# Fitting a minibinder to a Cohaesibacter HIT domain protein

The surface covered in this study belongs to a HIT domain-containing protein from Cohaesibacter. It combines the loop at the start of the chain, a nearby strand and its flanking loop, and a helix near the chain's end. A 93-residue minibinder lay across it, making contact through its first helix, the loop that follows, and its third helix.

Target sequence: MSQFTLDPQLGADSLPLLELDLCTLRVMNDATYPWILMVPKQAGLAELIDLSIEDQHRLTDEIRAVSTALQAVTKCDKLNVAALGNMVRQLHIHVIARFEGDAAWPGPVWGKVPAVAYDEMDGNALIADMKRAIMAEL

Starting binder sequence: MTLLEKQLKIMEAPPEQSEVFNNLSPERKEAFIEAHLAIQARYQAKLIEAKANGASDDELIDIFLDYQDLAQELRDVAQAGGSPDELRAVADR

Predicted starting complex, target first:
């Protein structure tokens, strides 16, 4: 029997946010960018095409809800949506709020600056705001 | 069925599907199951009553988010190595 387990590295790098129908959601523990991690809760997924066609549509619906919420909460200039699996093979989707002039602008966020852990109050506030905003988009 | 309605059905997920479950000792698995089911029963009852009373989507969301917070507390206690008594106690919060 297949059992979904979150990759230990993804768990170590992030804070719990919300459980959706298809994905578990987390906030990347890097205060430099408001950054949501979406992981579909099915064992053995490495690529988007490993999902059934129906579940690919469900994933898109959940990406829309998270993206709309993140934009509303952060007022970002752009969203970046990416699935990069070379370091962590388990399928995961990044949804990142980007601002002109942020630490990596205009490039991708990977490898630009060291991660800055959230202090507890700021992390909790972002999590609370995002939970409400995401649920409102369902 | 709306996406919100599908989301609310997460309250029906069996405890064995929780990510942390497989790593628990037998006594902690038993306690986790008890707490998980008690939390679900409480919030399923709240959801049923609210729907019968014509609750708005916002009210249903409030119930769901309260459920998710407590369910996450249970997972956090399990991940931190909580005893069977500590796991059971989460359901009373």
């Amino acid at each position: 029997m297949s059992q979904f387990t979150l990759d230990p590295q993804l768990g170590a790098d992030s804070l719990p946010l919300l459980e959706l129908d298809l994905c578990t959601l987390r906030v990347m523990n890097d205060a430099t960018y408001p950054w949501i991690l979406m992981v579909p809760k099915q064992a053995g997924l490495a690529e988007l095409i490993d999902l059934s066609i129906e579940d690919q549509h469900r994933l898109t619906d959940e990406i829309r809800a998270v993206s709309t919420a993140l934009q509303a909460v952060t007022k970002c200039d752009k969203l970046n949506v990416a699935a990069l699996g070379n370091m962590v093979r388990q399928l995961h989707i990044h949804v990142i709020a980007r601002f002109e002039g942020d630490a990596a602008w205009p490039g991708p966020v990977w490898g630009k600056v060291p991660a800055v852990a959230y202090d507890e109050m700021d992390g909790n506030a972002l999590i609370a705001d995002m939970k409400r905003a995401i649920m409102a988009e369902l | 069925m709306t996406l919100l309605e599908k989301q609310l059905k997460i309250m029906e997920a069996p405890p064995e599907q929780s990510e942390v479950f497989n790593n628990l000792s037998p006594e902690r698995k038993e306690a986790f199951i008890e707490a998980h089911l008690a939390i679900q029963a409480r919030y399923q009852a709240k959801l049923i009553e609210a729907k019968a009373n014509g609750a708005s989507d916002d009210e249903l969301i409030d119930i769901f988010l309260d459920y998710q917070d407590l369910a996450q507390e249970l997972r956090d206690v399990a991940q931190a190595g909580g005893s069977p008594d500590e796991l059971r106690a989460v359901a009373d919060r």

Nothing was measured in a binding experiment; all structures and effects described here are computed predictions. Each step tested one mutation on the working design, the best binder up to that point. Residues belong to the binder unless identified as the target's.

## Helix 1 at the target's Leu20 and Asp21

The first step was Ile10Asn, in helix 1, where the isoleucine rested against target Leu20 and Asp21. Relative to the starting design, the mutation was predicted to make a far poorer binder. Asparagine only grazed those residues. A branched hydrocarbon can shield a neighboring leucine from water, and the polar amide was probably a poor substitute.

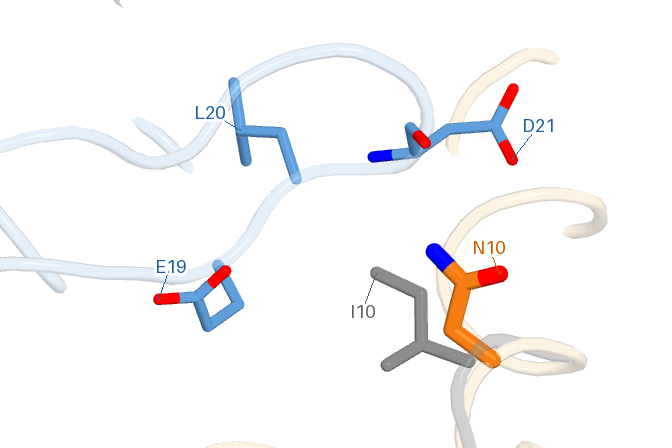
Ile10Asn beside target Glu19, Leu20 and Asp21, with the old side chain in gray, the new one in orange and target residues in blue. These views use one predicted model apiece and draw its polar contacts as dashes; only those that persist from model to model count as bonds in the text.

## Helix 3 and the binder's loop

Leu65Trp changed a helix 3 residue that lay against target Lys131, Arg132 and Met135. The prediction marked it as a large setback. No reliable binding arrangement emerged, so the new contacts were unknown, but the broad, rigid indole may not have fitted where leucine did.

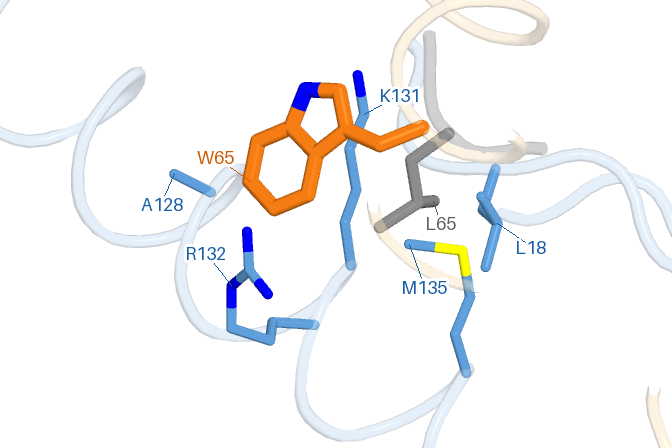
Leu65Trp among target Leu18, Ala128, Lys131, Arg132 and Met135.

Ser18Leu replaced a loop serine that only brushed target Gln3. In its presence, predicted binding appeared greatly diminished. The complex could not be modelled with confidence, and the serine's faint contact did not explain so large a loss. Perhaps the loop's own shape depended on a small, polar residue.

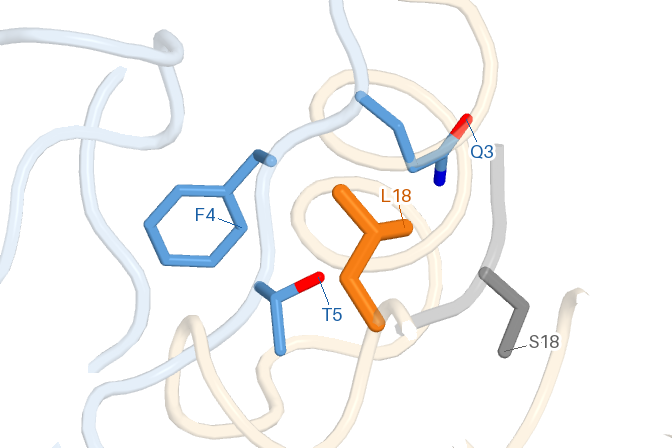
Ser18Leu near target Gln3, Phe4 and Thr5, with the variant laid onto the earlier design's pose.

Asp62Phe altered a helix 3 aspartate that formed a salt bridge with target Arg132. Compared with the working design, the variant was predicted to bind far more weakly. Its placement on the target was uncertain. Losing the charge pair, adding a bulky ring, or both could have been responsible.

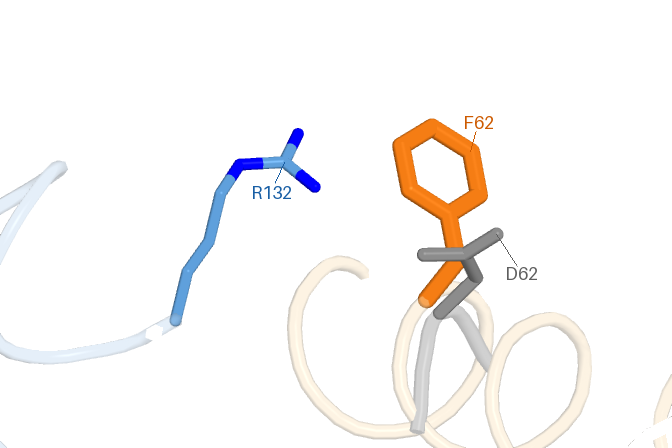
Asp62Phe beside target Arg132.

Phe64Leu exchanged a helix 3 ring that touched target Met135. By prediction, this was likely a wash. Leucine kept the contact, while the binder shifted: Lys9 paired with target Asp21 but approached the like-charged target Arg58, Leu3 and Leu4 left target Leu138, and Gln7 lost its hydrogen bond to the backbone of target Glu19. These gains and losses may have balanced.

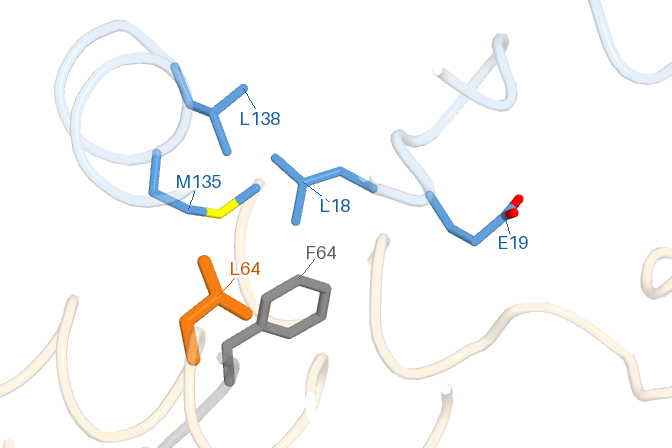
Phe64Leu among target Leu18, Glu19, Met135 and Leu138.

Gln68Glu put a charge on a helix 3 residue that touched target Leu18 and Glu19 and hydrogen bonded to the latter's backbone. With it, modelled binding appeared unaffected. Glutamate stayed against target Leu18 and traded the hydrogen bond for a salt bridge with target Lys131. Elsewhere, Leu4 lost touch with target Leu138, and Ile10 with target Asp21. The new charge pair seemed to do no more than repay the losses.

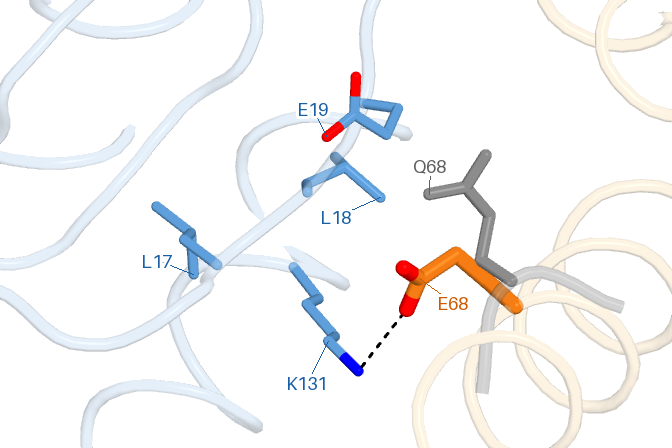
Gln68Glu with target Leu17, Leu18, Glu19 and Lys131.

Gln72Asn shortened a helix 3 side chain that leaned on target Pro16. It yielded a plainly poorer predicted binder than the working design. Asparagine held no lasting contact with the target, and Asn22 left target Gln3, although binder Glu19 gained target Thr5. With one methylene fewer, the side chain probably offered too little nonpolar surface to the proline ring. The starting sequence remained the working design.

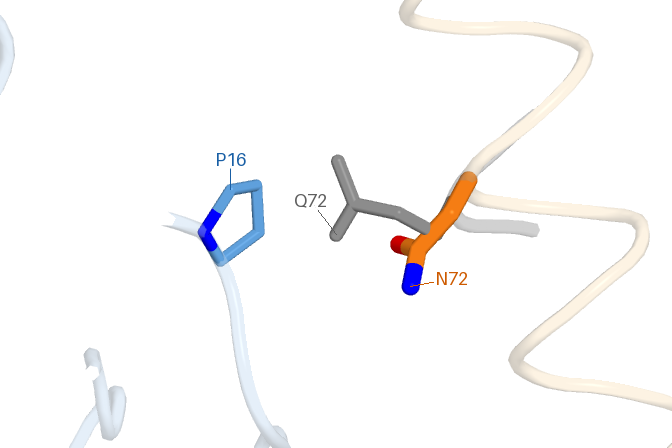
Gln72Asn beside target Pro16.

## The two ends of the target chain

Leu3Phe enlarged a residue near the start of helix 1 that touched target Asp61 and Leu138. The computation indicated a likely improvement, and the mutation was carried forward. Phenylalanine lay against target Met135 instead, plausibly because aromatic rings associate well with methionine's sulfur and methyl group.

Other contacts moved too. Lys9 formed a salt bridge with target Asp21, close to target Arg58; Leu4 left target Leu138; and Gln7 lost target Leu20 and its hydrogen bond to target Glu19. Similar changes had accompanied Phe64Leu without a gain, which pointed toward the new ring contact as the cause.

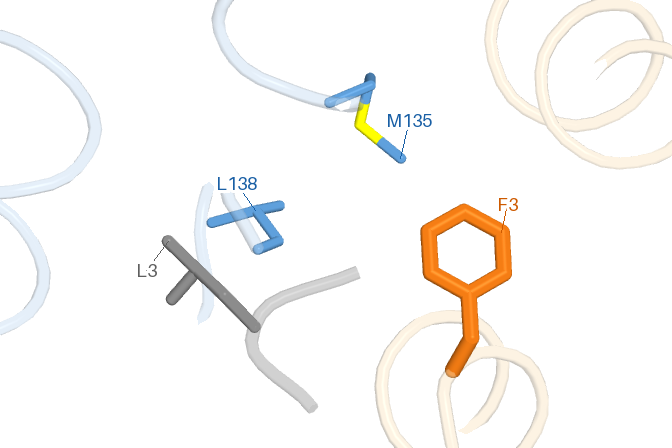
Leu3Phe near target Met135 and Leu138, with the old binder laid onto the new pose.

Asn22Ala trimmed a loop residue that, in the working design, touched target Gln3 and hydrogen bonded to target Thr5. In its presence, predicted binding appeared enhanced, and it joined Leu3Phe in the working design. Alanine gave up the hydrogen bond but stayed against target Gln3, while binder Glu19 gained contact with target Phe4. The smaller side chain may have let the loop settle more snugly. An exposed hydrogen bond is often worth little, since water can supply an equivalent one.

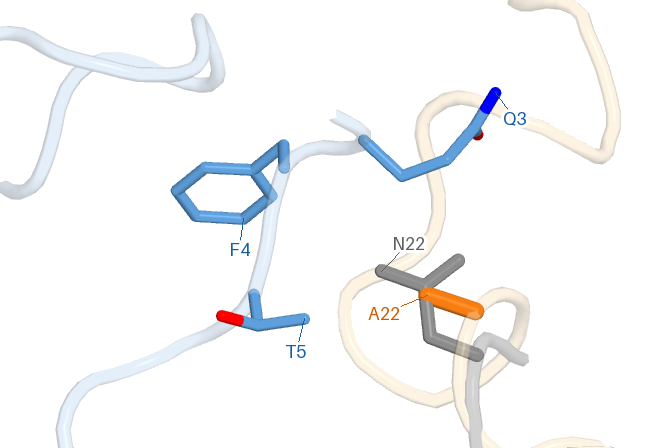
Asn22Ala beside target Gln3, Phe4 and Thr5.

Gln7Met changed a helix 1 residue whose remaining partner was target Met135. Relative to the working design, it made a better binder in the prediction, and it was kept too. Methionine touched the same partner, so the gain probably came from chemistry: a nonpolar chain of similar length suited the target's methionine better than an amide that no longer hydrogen bonded across the interface.

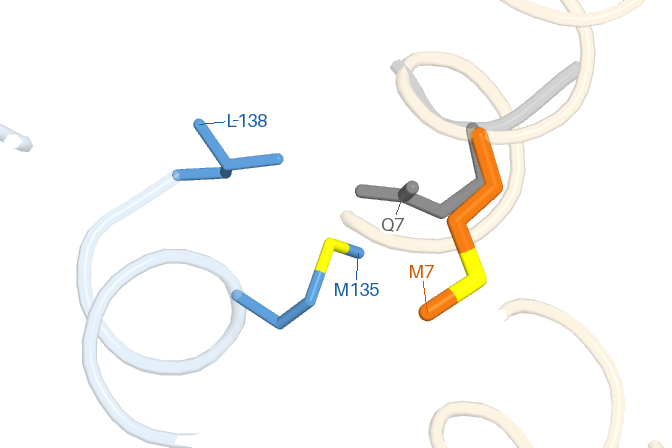
Gln7Met with target Met135 and Leu138.

## The target's last helix and its early residues

Asp69Val replaced the helix 3 aspartate that paired with target Lys131. The predicted result was essentially a draw. Valine hardly reached the lysine, suggesting that this salt bridge contributed little, as often happens with charge pairs exposed to water.

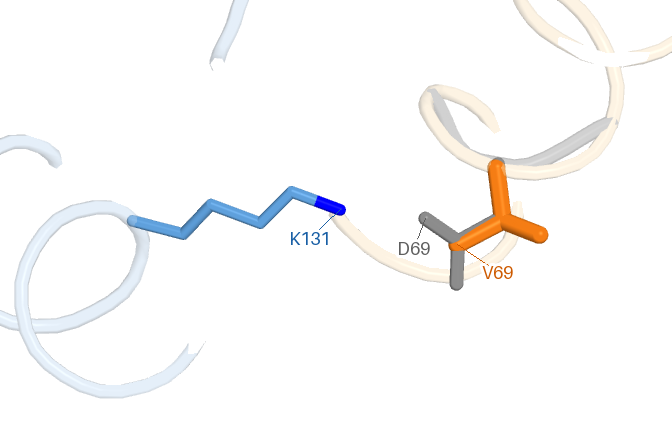
Asp69Val beside target Lys131.

Phe3Tyr added a hydroxyl to the ring resting on target Met135. With this mutation, computed binding appeared unchanged, and phenylalanine stayed. Tyrosine preserved the contact and added a hydrogen bond to that methionine's backbone. The bond may only have offset the cost of stripping water from the hydroxyl.

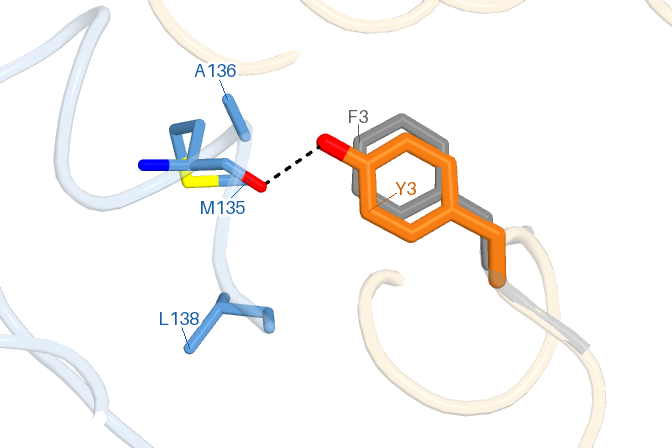
Phe3Tyr near target Met135, Ala136 and Leu138.

Ser18Trp substituted the loop serine, which now lightly touched target Phe4. The variant was predicted to bind more poorly than the working design. Tryptophan lay against target Glu19, and binder Glu19 moved away from that like charge but also lost target Phe4 and Leu6. New contacts from Phe3 to target Leu138, Ile61 to target Ala136, and the Gln17 backbone to target Gln3 did not compensate. As with leucine, a large hydrophobic residue here seemed to disturb the loop.

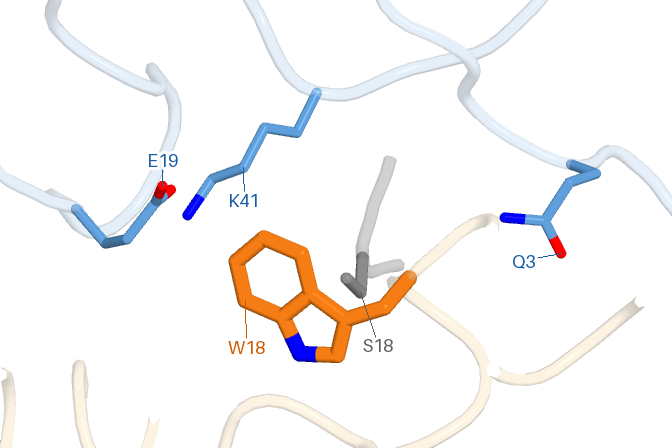
Ser18Trp with target Gln3, Glu19 and Lys41.

Phe64His placed a smaller, more polar ring where phenylalanine met target Met135. It was likely a wash, according to the prediction. Histidine held the contact, while Phe3 gained target Leu138, Ile61 gained target Ala136, and Leu65 regained target Met135. Together with the leucine variant, this suggested that position 64 accepted varied side chains able to reach the methionine.

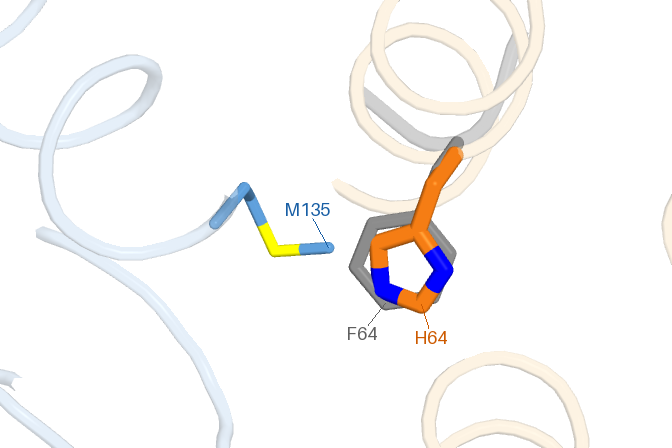
Phe64His beside target Met135.

Glu19Val changed a binder loop residue that lay along target Phe4, Thr5 and Leu6, near the like-charged target Glu19. In its presence, modelled binding appeared unaltered. Valine removed the repulsion and kept target Phe4 and Leu6, but lost target Thr5. Either the effects cancelled or both were small.

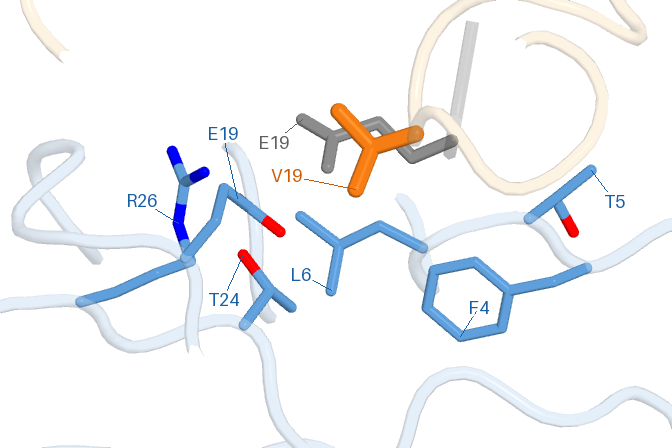
Binder Glu19Val among target Phe4, Thr5, Leu6, Glu19, Thr24 and Arg26.

Glu19Asp shortened the same glutamate, which spanned target Phe4 to Leu6, while retaining its charge. Relative to the working design, it gave an equivalent predicted binder. Aspartate also kept target Phe4 and Leu6, lost target Thr5, and no longer sat close to target Glu19. Charge thus seemed to matter little at this position, and glutamate was retained.

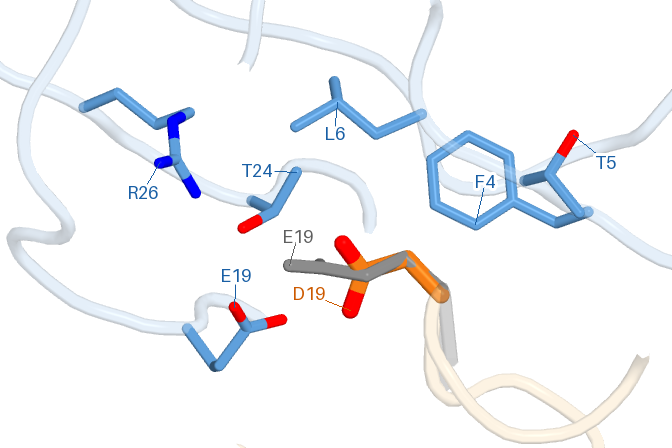
Binder Glu19Asp among target Phe4, Thr5, Leu6, Glu19, Thr24 and Arg26.

Gln72Leu made the side chain against target Pro16 nonpolar. The prediction suggested neither gain nor loss, so it was not adopted. Leucine maintained the proline contact, and Arg75 formed a salt bridge with target Glu19. Set beside the asparagine result, this implied that covering the proline mattered more than having an amide.

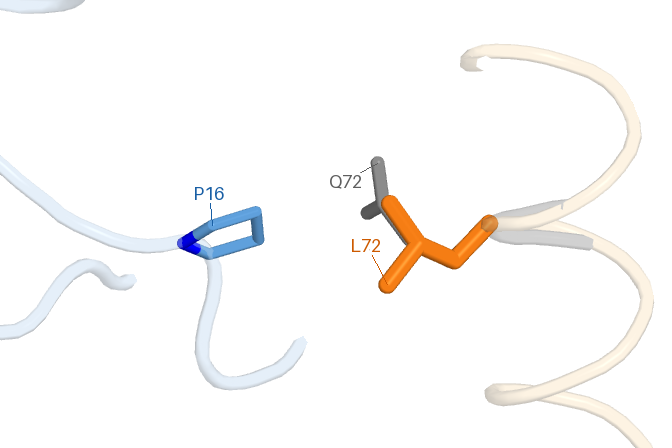
Gln72Leu beside target Pro16.

## The whole interface

The best design carried Leu3Phe, Gln7Met and Asn22Ala. It was predicted to bind far better than the starting design, with a confidently modelled interface.

Final binder sequence: MTFLEKMLKIMEAPPEQSEVFANLSPERKEAFIEAHLAIQARYQAKLIEAKANGASDDELIDIFLDYQDLAQELRDVAQAGGSPDELRAVADR

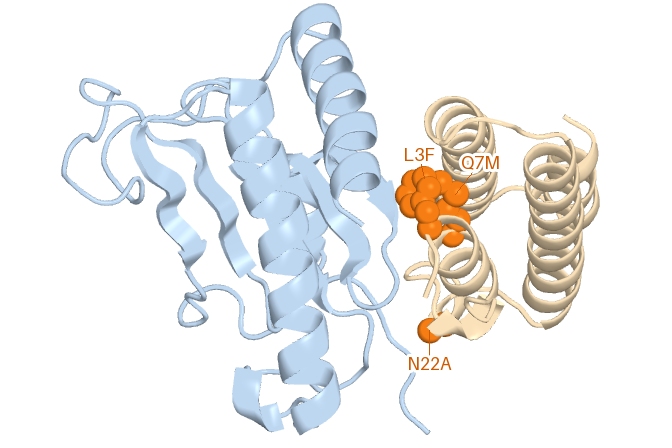
The final complex, with the target in pale blue, the binder in pale orange and the side chains that differ from the start as orange spheres.

For this target, the predictions favored a nonpolar cluster around its Met135: an aromatic ring at binder position 3 and methionine at 7, alongside Ile61 and a tolerant position 64. They also favored hydrophobic Ile10 against target Leu20, Leu65 against the target's last helix, Asp62 paired with target Arg132, and glutamine or leucine at 72 to cover target Pro16. In the binder's loop, small residues at 18 and 22 fared best, while positions 19, 68 and 69 accepted the changes tried without benefit.

The predictions argued against asparagine at 10 or 72, bulky rings at 62 or 65, and large hydrophobic residues at 18. Adding a hydrogen bond or salt bridge was not enough in itself to improve predicted binding; all the retained mutations put a nonpolar side chain against the target.